Designing a minibinder for a DUF2442 domain-containing protein

The target is a bacterial DUF2442 domain-containing protein.

Target sequence: MASMKRPRLKAVEALPRYRLRLTFVDDKVRELDFAPLWQESPGLAPLQLAEVFAEASLIEGEGWAVVWPSADIQIGADTLWLDAQAQNAPDENTRIFAQWRARNHLSLAQAAEALGLTTRTISAFGTGARPVPRYIALACIGWEAEHRREAA

Starting binder sequence: MKKKRRKKFRKQFKIFFELYDEILKLAKSDDEEIALKDIYDDFYFKTRQYAGDIEMLEKYFKKSIKRLRELRKKIKKR

A model of the two together, with the target as the first chain:
């Protein structure tokens, strides 16, 4: 059962087609597809070589990060957990919200400011304590359209 | 040079998570937990954004560790 503690891994396995199987210490298993991540995180490009991706292992046998040694890339277990949860979001609005935050690198405070909401509300959307309503999903899209234009 | 930088990165990463775990044990209010999650979320996004850019990751690790130490100090003062 997921707890308020940080996710910790006890196993990682590289699967075909650039997926990871992540086994957490509470025996919860999640698969994470890296294909959507290539564009969002260009620094991960070296992982697109199958032999490099296959190197995925627990850093020093500890459950707080996965490492790919030849690429000198390390990803924390919490990051992998959040990415996997975003891919398995229970509905489209929640997925849009989660992906919007990840794509734009928005912390709780930044997302709250962006949408005119409290950090408590943003946190509740992220944990699933509150379902993400349609107008929030649309606000995320609208915010991104405005900021894409302004950032240019 | 790669091996030396990787060792330093692992050390900073370990320091960050040890501080995070300590603060998690100390936090007692929703506000304190949200403050910790905010630092963690920002760290998560930056380590993802700067993956493969070791200089930026090292700079950002130092910033994030400083933020955690400041939060810990604030919590212990109450």
């Amino acid at each position: 059962m997921a707890s308020m503690k940080r996710p910790r891994l006890k196993a990682v396995e590289a699967l075909p087609r650039y997926r990871l199987r992540l086994t957490f210490v509470d025996d919860k298993v999640r698969e994470l597809d890296f294909a959507p991540l290539w564009q969002e995180s260009p620094g991960l490009a070296p992982l697109q070589l199958a032999e490099v991706f296959a190197e995925a292992s627990l850093i020093e046998g500890e459950g707080w990060a996965v490492v790919w040694p030849s690429a000198d890339i390390q990803i924390g277990a919490d990051t992998l957990w959040l990415d996997a949860q975003a891919q398995n979001a229970p509905d489209e609005n929640t997925r849009i919200f989660a992906q919007w935050r990840a794509r734009n690198h928005l912390s709780l405070a930044q997302a709250a400011e962006a949408l005119g909401l409290t950090t408590r509300t943003i946190s509740a959307f992220g944990t699933g304590a509150r379902p993400v309503p349609r107008y929030i999903a649309l606000a995320c899209i609208g915010w991104e359209a405005e900021h894409r234009r302004e950032a240019a | 040079m790669k091996k030396k930088r990787r060792k330093k990165f692992r050390k900073q990463f370990k320091i960050f998570f040890e501080l995070y775990d300590e603060i998690l044990k100390l936090a007692k209010s929703d506000d304190e937990e949200i403050a910790l999650k905010d630092i963690y979320d920002d760290f998560y996004f930056k380590t993802r954004q700067y993956a493969g850019d070791i200089e930026m990751l090292e700079k950002y690790f130092k910033k994030s560790i400083k933020r955690l130490r400041e939060l810990r100090k604030k919590i212990k003062k109450r």

All structures and binding effects described here are computed, not measured.

Problem: What happens when the starting binder takes p.Tyr44Arg and p.Tyr50Phe in helix 2, plus p.Met56Lys in helix 3?

Solution: Predicted binding is essentially unchanged, and the swaps are not kept. Arg44 touches target Thr79 and Leu82 as the tyrosine did, but loses a hydrogen bond to target Asp83 and sits near the like charge of target Arg101. Positions 50 and 56 make no lasting contact.

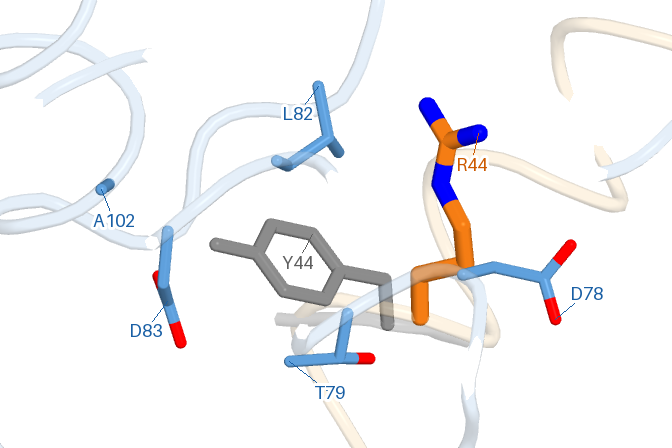
The p.Tyr44Arg swap, with the old side chain gray, the new one orange, and target residues including Thr79, Leu82 and Asp83 blue. These views use one predicted model apiece and draw its polar contacts as dashes; only those that persist from model to model count as bonds in the text.

Problem: How does the binder fare with p.Glu33Phe and p.Arg48Tyr in helix 2, and p.Ala51Leu in the following loop?

Solution: Computed binding goes down, and the design cannot be placed reliably. Originally, Arg48 forms salt bridges with target Glu40 and Asp83, Ala51 touches target Leu44, and Glu33 has no steady partner. Losing the bridges is a plausible cause.

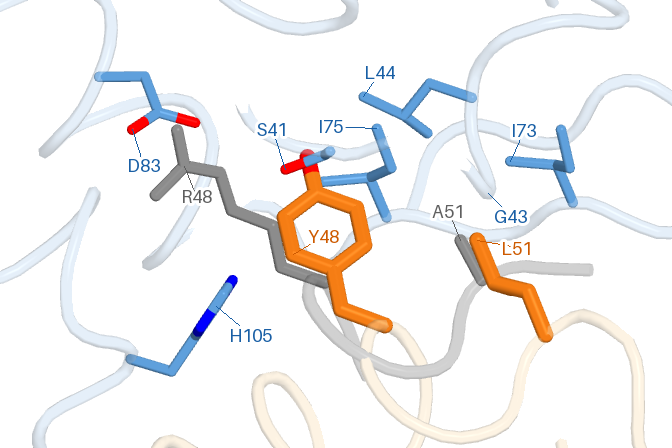
The p.Arg48Tyr and p.Ala51Leu swaps with target Ser41, Leu44 and Asp83.

Problem: What does p.Tyr40Lys in helix 2 do alone?

Solution: It is predicted to be roughly neutral. Tyr40 hydrogen-bonds to target Asp78 and rests against target Leu82, while lysine only grazes target Lys5 and Asp78. The ring's contacts appear dispensable.

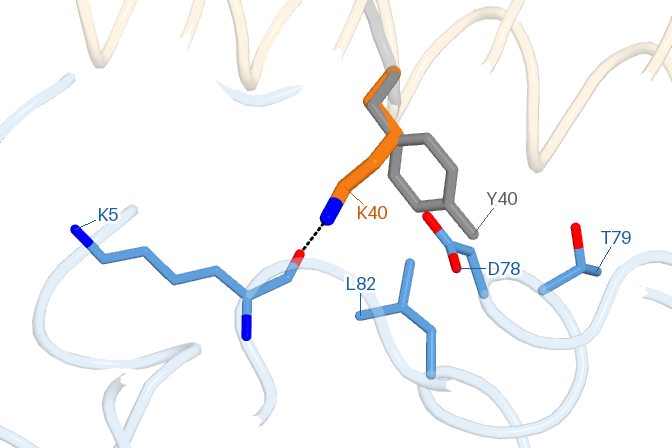
The p.Tyr40Lys swap with target Lys5, Asp78 and Leu82.

Problem: What about p.Arg10Tyr and p.Lys14His in helix 1, with p.Asp38Leu in helix 2?

Solution: Predicted binding is reduced, with no dependable pose. Tyrosine cannot reproduce Arg10's salt bridge to target Glu60, nor leucine Asp38's hydrogen bonds to target Ser107 and the backbone of target Leu108 and Ala109. Either loss could matter; Lys14 has no steady contact to lose.

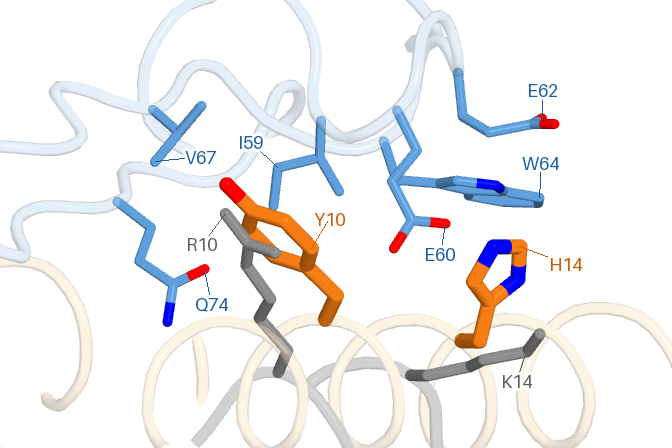
The p.Arg10Tyr and p.Lys14His swaps with target Glu60, Glu62 and Trp64.

Problem: Does p.Phe9His in helix 1 make a difference?

Solution: Computed binding stays about level. The binder's phenylalanine leans on target Gln74, and histidine hydrogen-bonds to it instead, apparently an even trade.

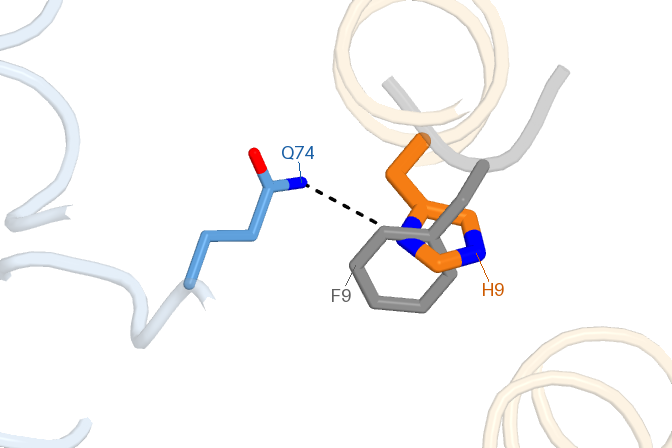
The p.Phe9His swap with target Gln74.

Problem: What follows from p.Phe13Ile in helix 1, with p.Asp38Met and p.Asp41Ala in helix 2?

Solution: The set is predicted to be deleterious, and its placement is uncertain. It removes Phe13's ring from target Trp64 and Gly76, along with Asp38's hydrogen bonds and Asp41's salt bridge to target Arg101. These effects cannot be separated.

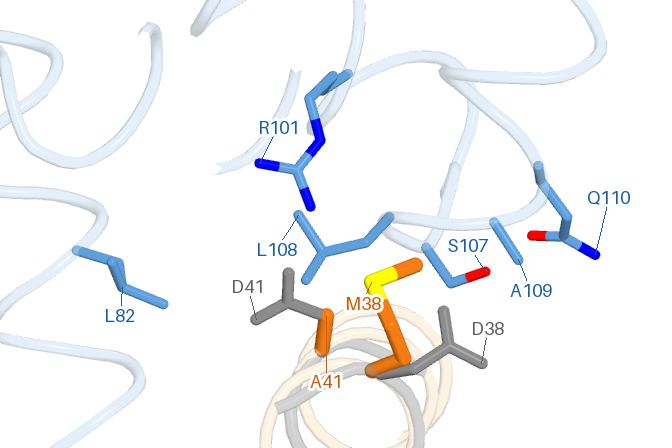
The p.Asp38Met and p.Asp41Ala swaps, overlaid on the earlier pose, with target Arg101, Ser107 and Leu108.

Problem: How do p.Leu24Met in helix 1 and p.Glu33Val and p.Arg48Gln in helix 2 play out?

Solution: Computed binding goes down, leaving no trustworthy structure. Leu24 only brushes target Met4 and Lys5, and Glu33 is unengaged, so suspicion falls on position 48, where neutral glutamine cannot form salt bridges.

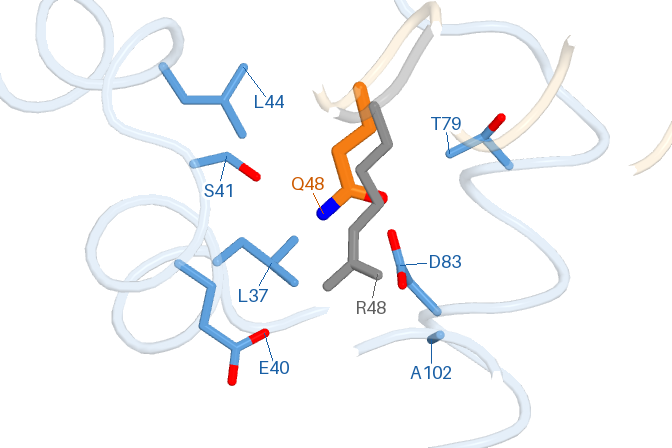
The p.Arg48Gln swap with target Glu40, Ser41 and Asp83.

Problem: What if p.Phe9Tyr and p.Lys14Pro in helix 1 accompany p.Tyr44Phe?

Solution: Predicted binding is greatly reduced, and the pose is unresolved. Phe44 lacks the hydroxyl that bonds to target Asp83, but the Arg44 design loses that bond at little cost. A likelier cause is proline disrupting helix 1, though it is not tested alone.

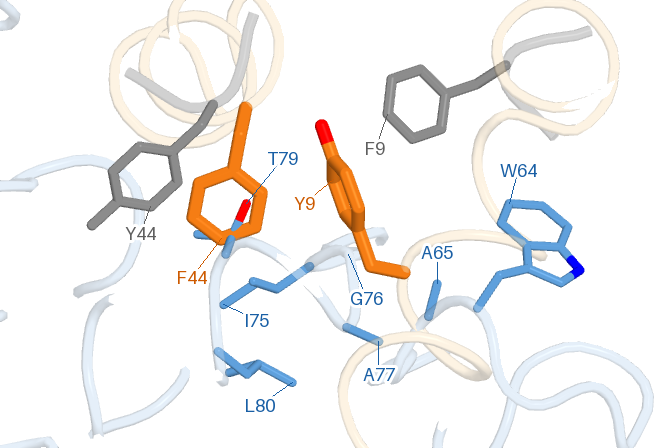
The p.Tyr44Phe and p.Phe9Tyr swaps, overlaid on the earlier pose, with target Trp64, Gly76 and Thr79.

Problem: Where does p.Tyr20Asp in helix 1 lead alongside p.Asp38Ile and p.Arg48Glu?

Solution: Computed binding goes down, with no clear arrangement of the complex. The binder gives up Tyr20's ring against target Arg6 and Asp38's hydrogen bonds, while Glu48 may repel the target acids that arginine attracts.

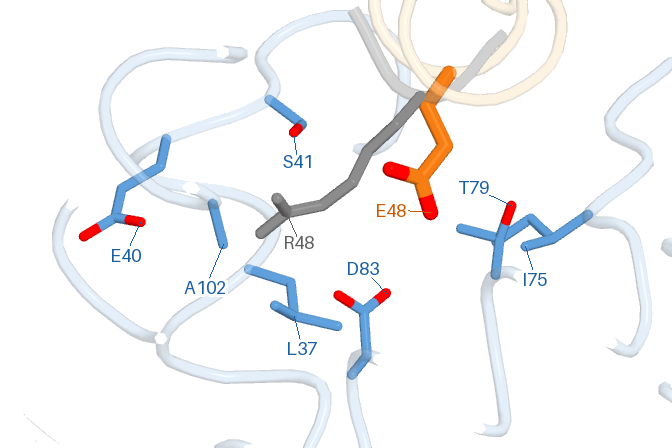
The p.Arg48Glu swap with target Glu40 and Asp83.

Problem: What comes of p.Phe17Trp in helix 1, with p.Lys46Ser and p.Arg48Lys in helix 2?

Solution: Predicted binding is about unchanged, so the starting binder remains the best design so far. The pose shifts: the ring at 17 moves from target Arg6 to target Trp64, and position 46 loses a faint touch with target His105. Lys48 keeps the salt bridge to target Asp83, suggesting that positive charge does much of arginine's job.

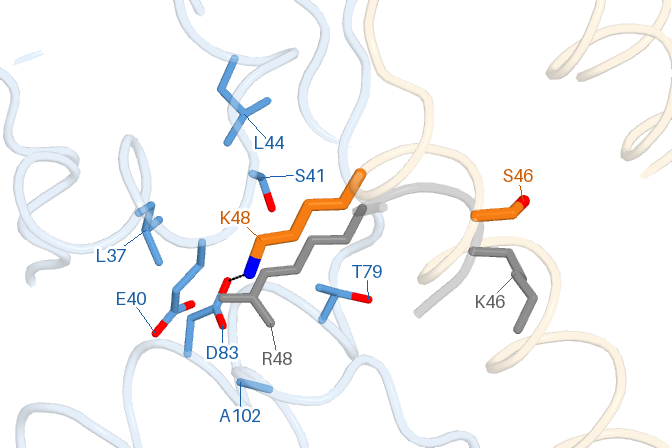
The p.Arg48Lys and p.Lys46Ser swaps with target Ser41, Leu44 and Asp83.

Problem: What is the effect of p.Thr47Asp in helix 2?

Solution: Predicted binding is improved, making this the best design so far and the base for further swaps. Threonine scarcely reaches target Thr79, whereas aspartate hydrogen-bonds to it and to the backbone of target Gly76. A carboxylate offers two acceptor oxygens, which probably suits these neighboring donors.

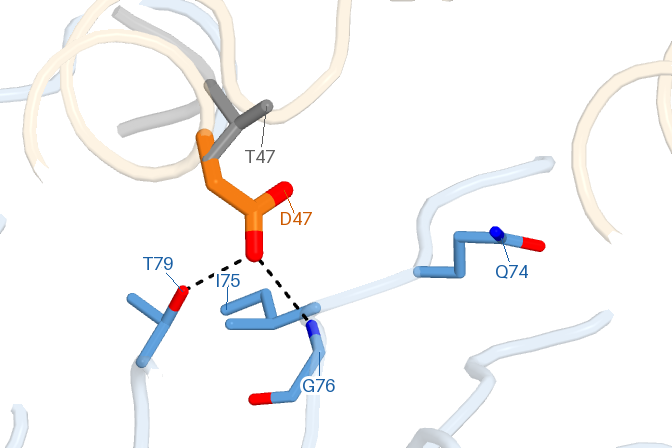
The p.Thr47Asp swap with target Gly76 and Thr79.

Problem: With Asp47 in place, what does p.Asp41Glu do?

Solution: It is predicted to be about neutral and is not kept. Both acids form a salt bridge with target Arg101, which seems to accommodate either length.

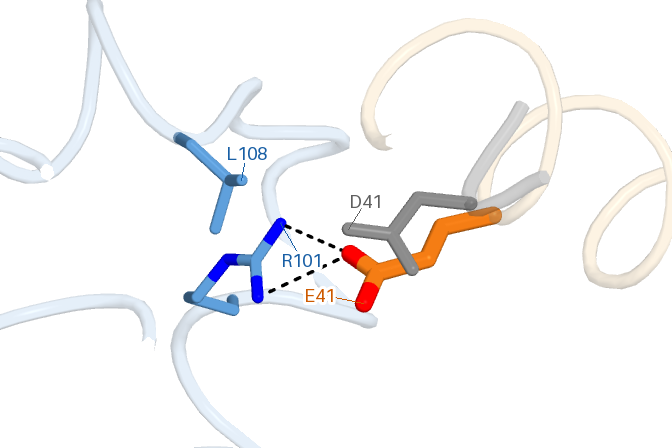
The p.Asp41Glu swap with target Arg101 and Leu108.

Problem: How do p.Asp30Glu, p.Tyr44Ala and p.Gln49Leu, all in helix 2, act together?

Solution: Computed binding goes up sharply, and all three carry forward in the best design so far. Glu30 keeps the salt bridge to target Arg120 and also lies against it. Ala44 leaves target Leu82 but gains a backbone hydrogen bond to target Thr79, while Leu49 meets target His105 as glutamine did.

Nearby, binder Asp42 now touches target Ser107, binder Lys46 bonds to the backbone of target His105, and binder Arg48 reaches target Leu37. Removing the bulky tyrosine may let the helix settle closer, but no single swap can be credited.

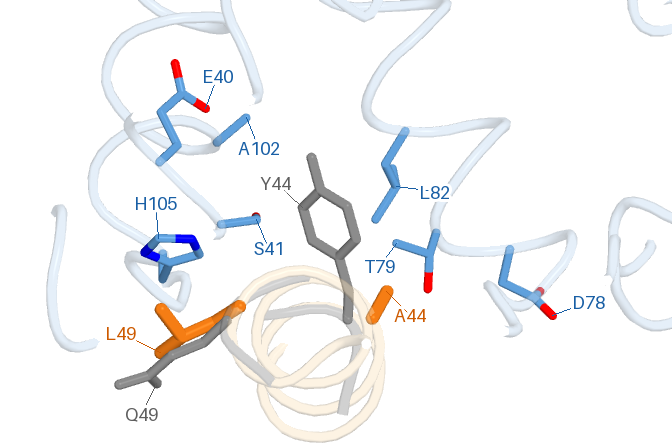
The p.Tyr44Ala and p.Gln49Leu swaps with target Thr79, Leu82 and His105.

Problem: What happens with p.Tyr20His in helix 1, plus p.Phe45Leu and p.Tyr50Phe in helix 2?

Solution: Computed binding goes down steeply. Phe45 nestles among target Leu82, Arg101, Ala102, His105 and Leu106, of which leucine retains only Ala102 and Leu106. Since His20 still meets target Arg6 and position 50 stays unengaged, the underfilled site at 45 is the likeliest cause.

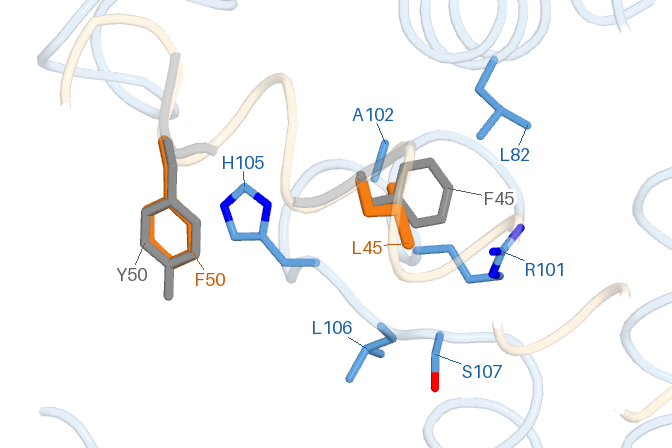
The p.Phe45Leu and p.Tyr50Phe swaps with target Leu82, Arg101, His105 and Leu106.

Problem: How does the design respond to p.Glu30Ala, p.Ile34Leu and p.Arg48Asp along helix 2?

Solution: The combination is predicted to be strongly deleterious. Ala30 loses the salt bridge to target Arg120, although Leu34 still touches that residue. Asp48 forfeits arginine's bridges and puts negative charge beside target Asp83. Both charge changes may contribute.

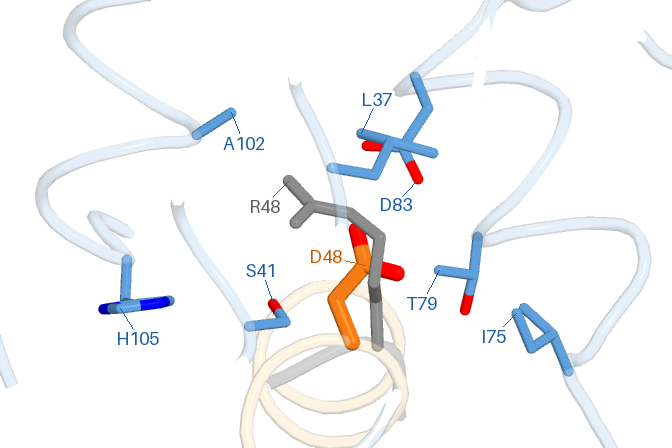
The p.Arg48Asp swap with target Ser41, Thr79 and Asp83.

Problem: What does p.Asp21Tyr in helix 1 bring?

Solution: Predicted binding is reduced. Tyrosine lies against target Arg6 but cannot replace aspartate's salt bridge to it, and binder Tyr20 loses its own contact there. Charge pairing seems more useful here than another ring.

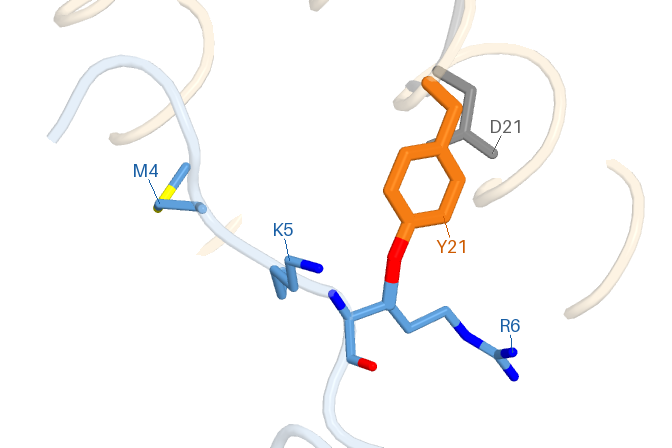
The p.Asp21Tyr swap with target Met4, Lys5 and Arg6.

Problem: And p.Asp38Glu in helix 2?

Solution: Computed binding goes down. Glutamate keeps the hydrogen bond to target Ser107 but loses those to the backbone of target Leu108 and Ala109. The charge is the same, so the extra length probably misaligns the carboxylate with these backbone donors.

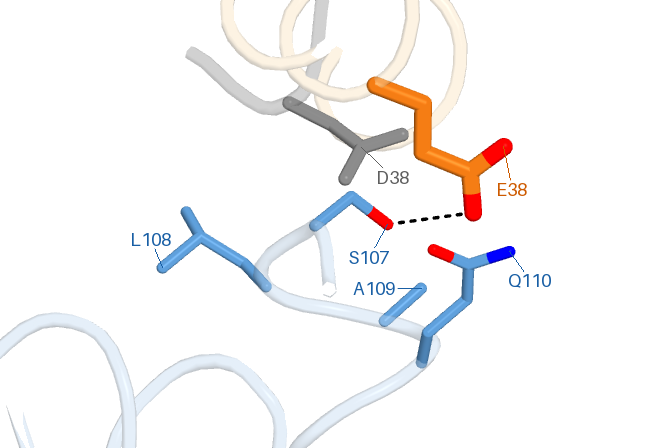
The p.Asp38Glu swap with target Ser107, Leu108 and Ala109.

Problem: What does p.Arg48Tyr do by itself?

Solution: Predicted binding is greatly reduced. Tyrosine touches target Leu37, Leu44, Ile75, Thr79 and Leu80 and hydrogen-bonds to target Asp83. Gone, however, are arginine's salt bridges and its hydrogen bonds to target Ser41 and the backbone of target Ala102. Added hydrophobic contact apparently cannot replace that polar network.

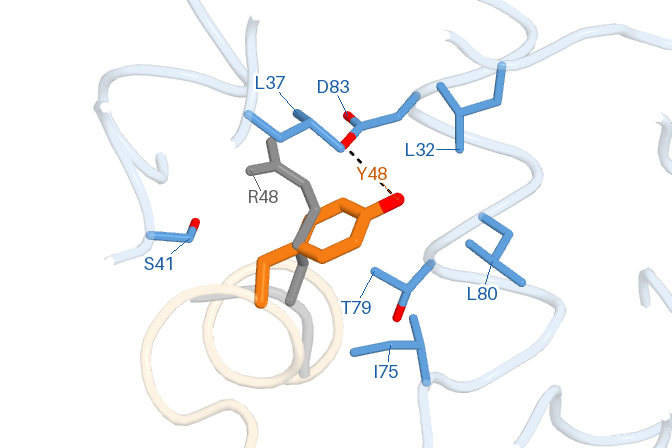
The p.Arg48Tyr swap with target Leu37, Ile75, Leu80 and Asp83.

The best design overall carries p.Asp30Glu, p.Tyr44Ala, p.Thr47Asp and p.Gln49Leu, and its predicted binding is greatly improved over the start.

Final binder sequence: MKKKRRKKFRKQFKIFFELYDEILKLAKSEDEEIALKDIYDDFAFKDRLYAGDIEMLEKYFKKSIKRLRELRKKIKKR

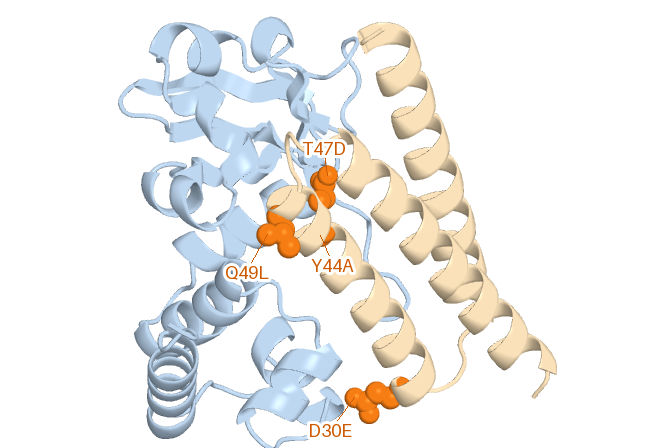
The final complex, with the target pale blue, the binder pale orange, and side chains that differ from the start as orange spheres.

The predictions favor a binder whose helix 2 carries most of the interface. Position 48 wants a positive side chain facing target Glu40 and Asp83. Aspartate suits 47, beside target Gly76 and Thr79, and 38, where the short acid fits target Ser107 through Ala109. Either acid serves at 41 opposite target Arg101, and phenylalanine appears to suit 45. Glu30, a small Ala44 and Leu49 are favored as a set.

Along helix 1, the predictions favor an acid at 21 for target Arg6, with rings at 13, 17 and 20 and Arg10 supplying contacts whose individual worth is untested. Binder positions 9 and 40 look more forgiving. The computed results argue against removing or reversing the charge at 48, lengthening Asp38, or trading Asp21 for a ring and, less directly, against shrinking Phe45 or putting proline inside helix 1.